# Side-chain replacements in a nanobody designed against an SRPBCC family protein

The target was an SRPBCC family protein from Chloroflexota.

Target sequence: MATLSGTTLINKPVDMVFSFITNAENHKAWQPMLKEAKVTPPGPIGVGSTYIYTTEVMGRRIETKMQVSRFEQNCLWAFKTIGVPQPVETVYAFQPEANATRLTITMEVPAGAYPAAAEAMIKQQMQKSLEDQGKQLKSILEK

Starting nanobody, numbered sequentially along the chain: EVQLVESGGGVVQPGGSLRLSCVASRITVSTRSMAWYRQTPGNQRDWLATIFSKGYTYYADSVKGRFTVSRDNAKNTVYLQMNSLRPEDTALYYCRDQYDGYWGQGTLVTVSS

Modelled complex:
Amino acid sequence: MATLSGTTLINKPVDMVFSFITNAENHKAWQPMLKEAKVTPPGPIGVGSTYIYTTEVMGRRIETKMQVSRFEQNCLWAFKTIGVPQPVETVYAFQPEANATRLTITMEVPAGAYPAAAEAMIKQQMQKSLEDQGKQLKSILEK
Amino acid sequence: EVQLVESGGGVVQPGGSLRLSCVASRITVSTRSMAWYRQTPGNQRDWLATIFSKGYTYYADSVKGRFTVSRDNAKNTVYLQMNSLRPEDTALYYCRDQYDGYWGQGTLVTVSS
Repeated sequence: MATLSGTTLINKPVDMVFSFITNAENHKAWQPMLKEAKVTPPGPIGVGSTYIYTTEVMGRRIETKMQVSRFEQNCLWAFKTIGVPQPVETVYAFQPEANATRLTITMEVPAGAYPAAAEAMIKQQMQKSLEDQGKQLKSILEK
Repeated sequence: EVQLVESGGGVVQPGGSLRLSCVASRITVSTRSMAWYRQTPGNQRDWLATIFSKGYTYYADSVKGRFTVSRDNAKNTVYLQMNSLRPEDTALYYCRDQYDGYWGQGTLVTVSS
């Protein structure tokens, strides 16, 4: 089990940041390979809500499903990939600080999720991806 | 009306420990995220630690490994165990209900030799 995390201070209120990040309609704005995102069932997000992503890789469309595993309005949003042998859980934690939001993105990677020979390089790439996501979200939300 | 009452502050030497308590009324601490903040004069309240309704905990980098947030659901109380205290930990410490945004009145911690 490995835990990777990145923290970003976004100078916007927590309800705005949380609402933007959890709304599937916004996900294409900061995830450039994403062609389509939808959530089922429709309505308010909660534990059990499923995000369905369509990405295009090498000209092929790949569908990925992530199910919400933890949820507290304006505080916590977490999800796991569905249909894989060793799902990675991604956790977004939101802490208000004055009129800003301290956003922590955490990935919990189970042992054996990646080949041992490549594990260190994959962890480094995942860490950089977390930090880049935080910077992208800060840039978008503060505009 | 919701009340959050912090206690356990005091004067302690560097390297010492203190345990803060936050007793809640008119809300149930186990049903929402509860957090600890601290404030020094002239500055905003800085987030330190959160315990989520399901028991998960998160910490600011400045206190990770030294501070522990916990709760006792039967007493409707949230705790902050502070170890290895430093002079820079001197502050007014607040409990906050992260769901509705209620604050306590604060308890003063002074770390000095």

All structures were computer models, and the effects on binding were predicted from their interfaces, not measured.

1. The replacements Y56R/Y58T, both in CDR2 of the starting nanobody, were predicted to weaken binding sharply. Y56 had packed against target R70, and Y58 against target A93 and T104. The variant gave no reliable model of the complex, so its contacts could not be assigned. An arginine beside target R70 could cause charge repulsion, and threonine offers much less packing surface than tyrosine, but the two effects were not separated. The starting sequence remained the working design.

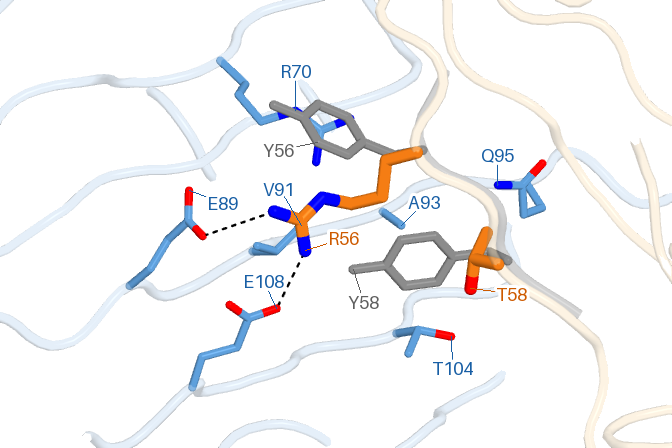
Y56R/Y58T near target R70, A93 and T104, with the old side chains in gray, the new ones in orange and target residues in blue. These views use one predicted model apiece and draw its polar contacts as dashes; the text counts only contacts that most of the models share.

2. With F52Y/Y56W in CDR2, predicted affinity increased. Y52 kept the phenylalanine's packing against target E72, C75 and L76, and added hydrogen bonds to target Q95 and the backbone of target C75. The larger ring system of W56 still lay against target R70 and now also reached L76. Elsewhere, binder S33 lost its backbone hydrogen bond to target E72, and binder Y58 lost contact with target T104. Either the new polar contacts or the broader packing could have accounted for the gain. This variant became the working design.

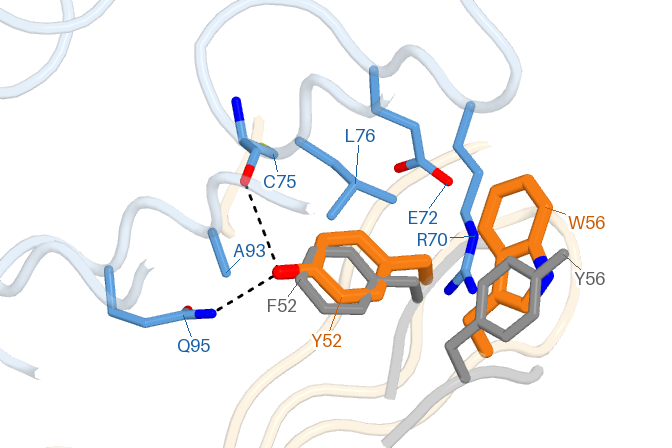
F52Y/Y56W with target R70, E72, C75, L76 and Q95.

3. S33D/Y52K, spanning CDR1 and CDR2, caused a large decrease in predicted affinity. S33 had hydrogen-bonded to target E72, while the Y52 ring had covered target E72, C75 and L76. No dependable binding pose emerged. Aspartate would put a negative charge beside E72, and lysine would exchange a flat ring for a flexible, charged chain over a partly nonpolar patch. Either could have been responsible, and neither was kept.

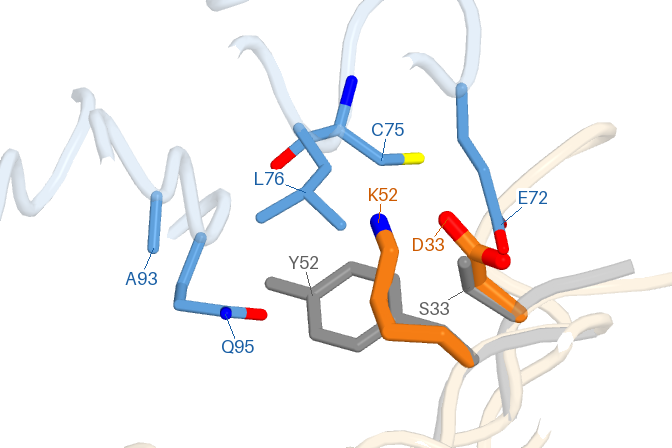
S33D/Y52K laid onto the working design's pose, near target E72, C75 and L76.

4. The single CDR2 replacement Y58F was predicted to strengthen binding. In the working design, Y58 had packed against target V91 and A93, whereas F58 packed against A93 and T104. Since only a hydroxyl group was removed, the result suggested that a fully nonpolar side chain sat more comfortably on this part of the target's strands. Y58F was carried forward alongside Y52 and W56.

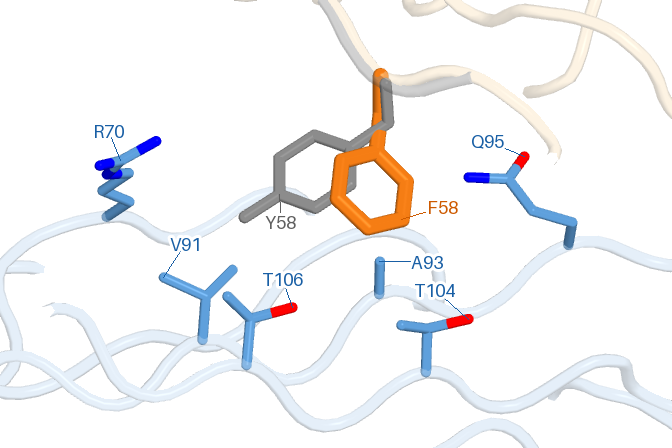
Y58F with target V91, A93 and T104.

5. Predicted affinity decreased with W56F/F58T. F56 touched target R70 and L76, as the tryptophan had, but T58 gave up the packing against target A93 and T104 and only grazed target Q95. The contacts pointed to position 58, where threonine was probably too short and polar to stand in for the ring, although the smaller ring at 56 may also have contributed. The working design was unchanged.

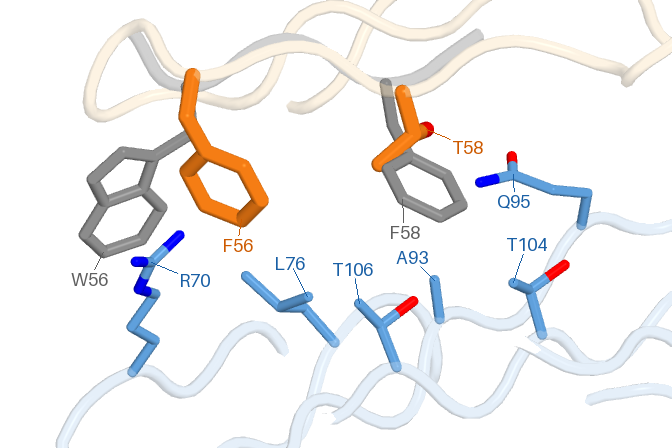
W56F/F58T with target R70, L76, A93, Q95 and T104.

6. S33Y/T50Y was predicted to weaken binding substantially. Binder S33 in CDR1 and T50 in CDR2 had hydrogen-bonded to target E72 and Q95, respectively, and the variant could not be placed on the target with confidence. Tyrosine retains a hydroxyl but holds it much farther from the backbone, so it would be unlikely to reproduce these close contacts and could crowd the interface. Both replacements were discarded.

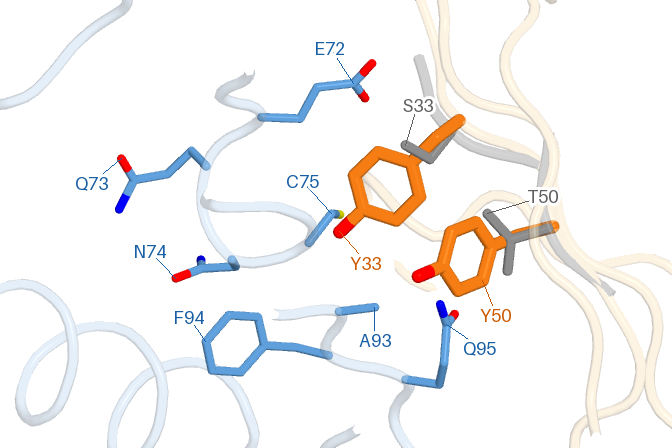
S33Y/T50Y laid onto the working design's pose, near target E72, C75 and Q95.

7. Y52F/F58L increased predicted affinity. Returning to phenylalanine at 52 removed the hydrogen bond to target Q95 but preserved the packing against target E72, C75 and L76. L58 contacted target T104 and no longer reached A93. Around them, binder S33 regained its backbone hydrogen bond to target E72, framework W47 packed against target R102, and binder T50 packed against target Q95. The gain may have come from this closer fit of the neighbors, though it could not be assigned to either replacement. Neither a hydroxyl at 52 nor a ring at 58 appeared essential. The working design now carried F52, W56 and L58.

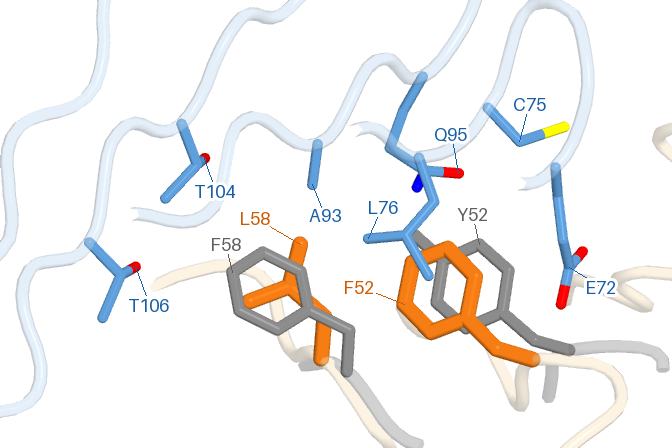
Y52F/F58L with target E72, C75, L76, A93, Q95 and T104.

8. In CDR3, Q98S lowered predicted affinity markedly. Binder Q98 had hydrogen-bonded to target Q95, whereas S98 made only a glancing contact with target C75. Binder T50 also lost its packing against Q95. Serine can form hydrogen bonds but was probably too short to reach the same partner. Glutamine was retained.

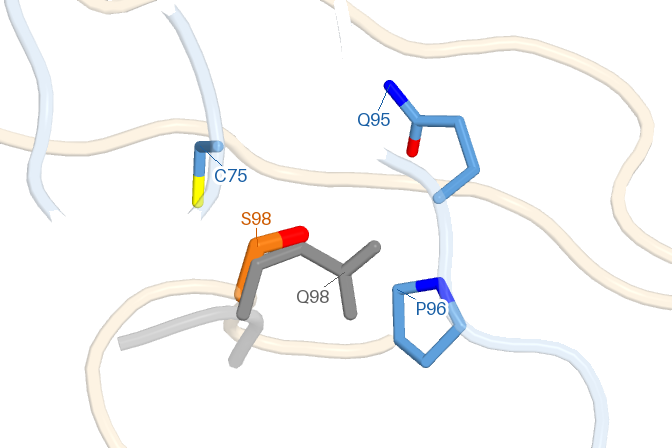
Q98S with target C75, Q95 and P96.

9. The CDR2 pair T50I/S53L was predicted to weaken binding. I50 still packed against target Q95 but lacked the hydroxyl through which threonine had bonded to it. L53 kept the backbone hydrogen bond to target E72 and traded the side-chain one for packing, while binder S33 lost its backbone bond to E72. Nonpolar contact seemed a poor substitute for hydrogen bonding to these polar target residues, although the cost of each replacement was unknown. The variant was not adopted.

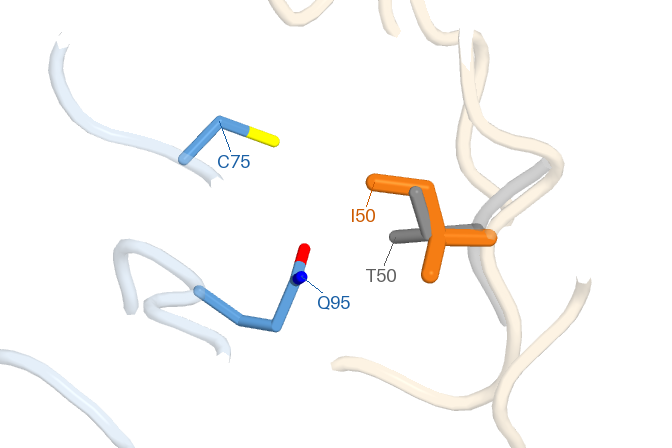
T50I with target C75 and Q95.

10. A large drop in predicted affinity followed Q98V. The modelled complex was too uncertain to show new contacts. Valine is short, branched and nonpolar, and could not supply the hydrogen bond that binder Q98 had made to target Q95. Together with the serine result, this suggested that the position needed both reach and a polar tip. Q98 again stayed in place.

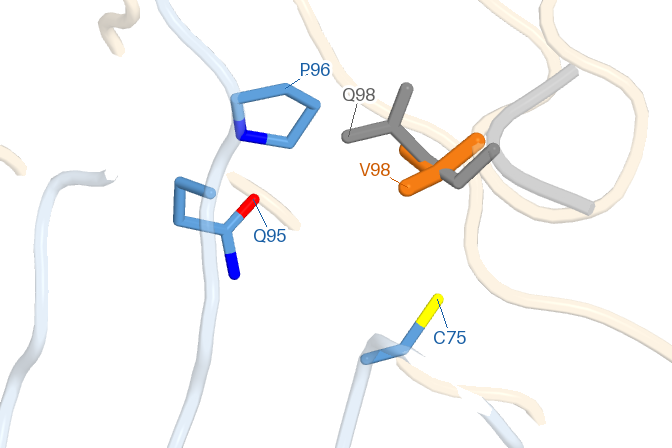
Q98V with target C75, Q95 and P96.

11. T50G was predicted to weaken binding severely, and no credible pose was obtained. Glycine removed the whole side chain that had hydrogen-bonded to and packed against target Q95. It may also have made this part of CDR2 more flexible. The working design kept T50.

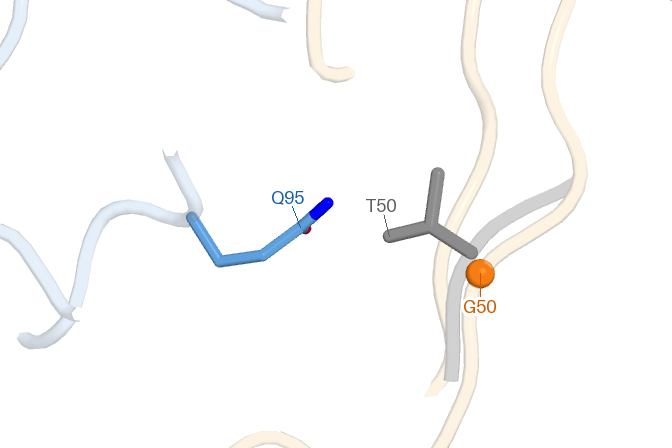
T50G beside target Q95.

12. With S33G/R96F, in CDR1 and CDR3, predicted affinity fell steeply. G33 kept the backbone hydrogen bond to target E72 but lost the serine's side-chain bond to E72 and its packing against target C75. Binder F96 packed against target P96, which the arginine had only brushed. Binder Q98 gained contact with target C75 and a hydrogen bond to the backbone of target F94, while binder T50 lost its packing against target Q95. The added contacts apparently did not offset the losses, but an unfavorable effect of R96F itself could not be excluded. Neither replacement was carried forward.

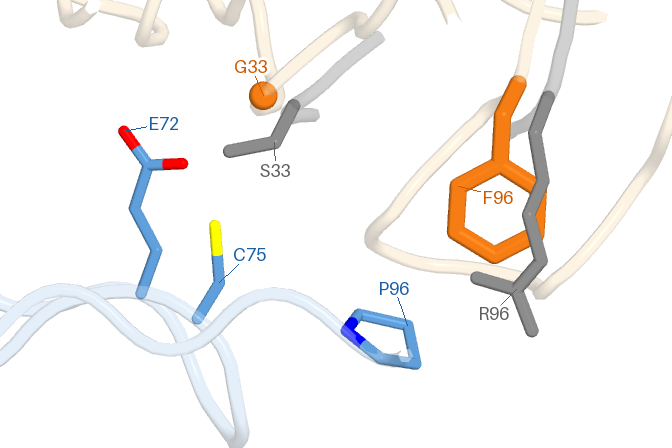
S33G/R96F with target E72, C75 and P96.

13. F52I/W56F also produced a large decrease in predicted affinity. F52 had packed against target E72, C75 and L76, and W56 by this stage spanned target R70, L76 and V91. The variant had no well-defined pose. Both replacements reduced the flat surface available for packing. F56 had still allowed a pose in variant 5, which cast more suspicion on the branched isoleucine, although the surrounding residues differed. The working design was retained.

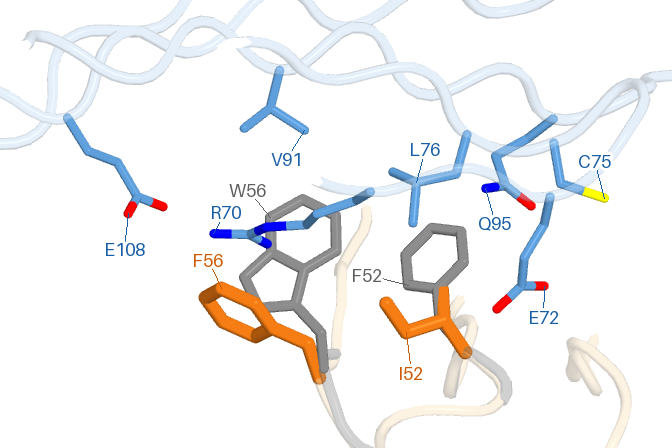
F52I/W56F laid onto the working design's pose, near target R70, E72, C75, L76 and V91.

14. The conservative replacement T50S was predicted to weaken binding greatly. S50 kept the hydrogen bond to target Q95 but no longer packed against it. Binder Q98 lost its own bond to Q95 and instead contacted target C75 and the backbone of target F94. Binder S33 lost its side-chain bond to target E72, and framework Y37 lost its packing against target P96. The threonine methyl group therefore seemed to help seat Q95 and keep the surrounding contacts aligned. T50 was kept.

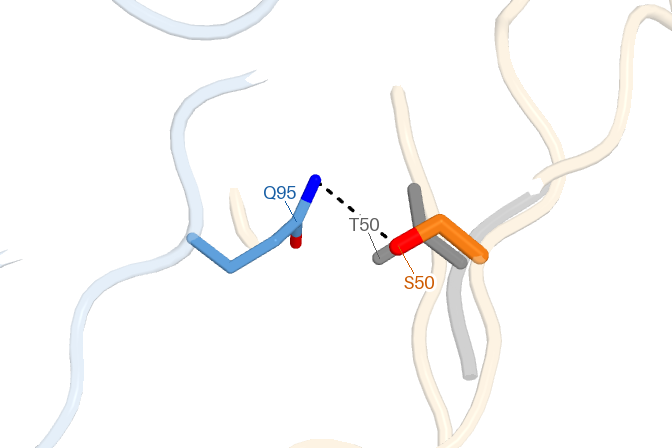
T50S beside target Q95.

15. F52L reduced predicted affinity sharply. The packing of F52 against target E72, C75 and L76 gave way to a model with no trustworthy pose. Because leucine is also hydrophobic, the result suggested that the size and flat shape of the ring mattered. This agreed with the earlier variants, in which only phenylalanine and tyrosine at 52 had supported a pose. F52 was retained.

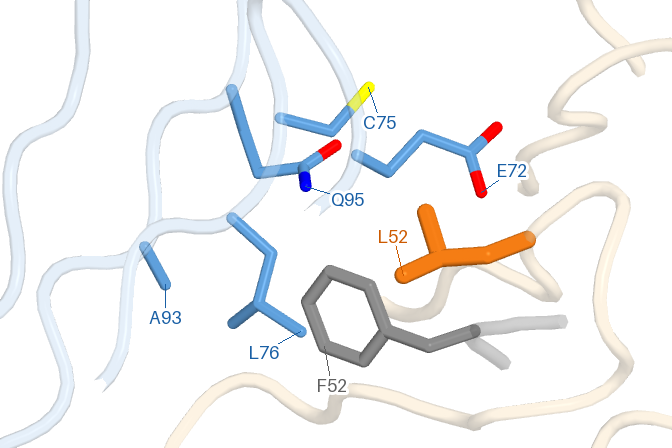
F52L with target E72, C75 and L76.

The best design overall was variant 7, which differed from the starting nanobody by Y56W/Y58L. Its predicted affinity was much higher than that of the start, and its interface was modelled with confidence.

Final sequence: EVQLVESGGGVVQPGGSLRLSCVASRITVSTRSMAWYRQTPGNQRDWLATIFSKGWTLYADSVKGRFTVSRDNAKNTVYLQMNSLRPEDTALYYCRDQYDGYWGQGTLVTVSS

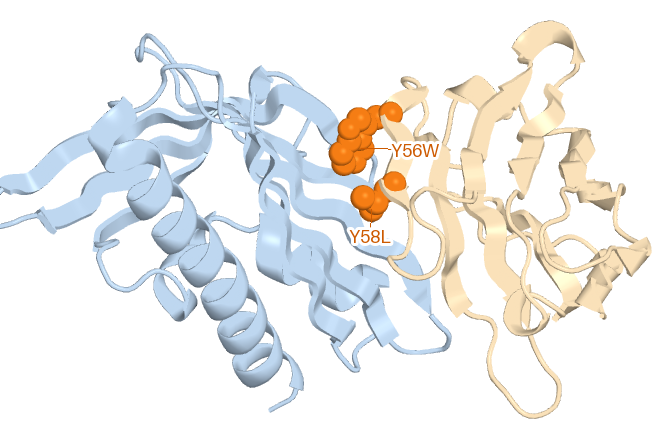
The final complex, with the target in pale blue, the binder in pale orange and the side chains that differ from the start as orange spheres.

The predictions favored a binder that combined closely fitted polar contacts to target Q95 and E72 with packing across the neighboring strands. Target Q95 was best served by binder T50, with both its hydroxyl and its methyl group, and by the long polar side chain of Q98. Target E72 was matched by small hydrogen-bonding serines at binder positions 33 and 53, although these were only changed in pairs with other positions. The preferred packing residues were an aromatic ring at 52 over target C75 and L76, tryptophan at 56 across target R70, L76 and V91, and a nonpolar leucine or phenylalanine at 58 against target T104.

In the framework, W47 contacted target Q95, E97 and R102, Y37 contacted target P96, and D46 lay near the like-charged target E97. None of these was varied, so their contributions remained untested. The predictions argued most directly against shortening T50 or Q98 and against an aliphatic residue at 52. Paired replacements gave less certain grounds for avoiding threonine at 58, bulky residues at 33, 50 or 53, and like charges beside target R70 or E72.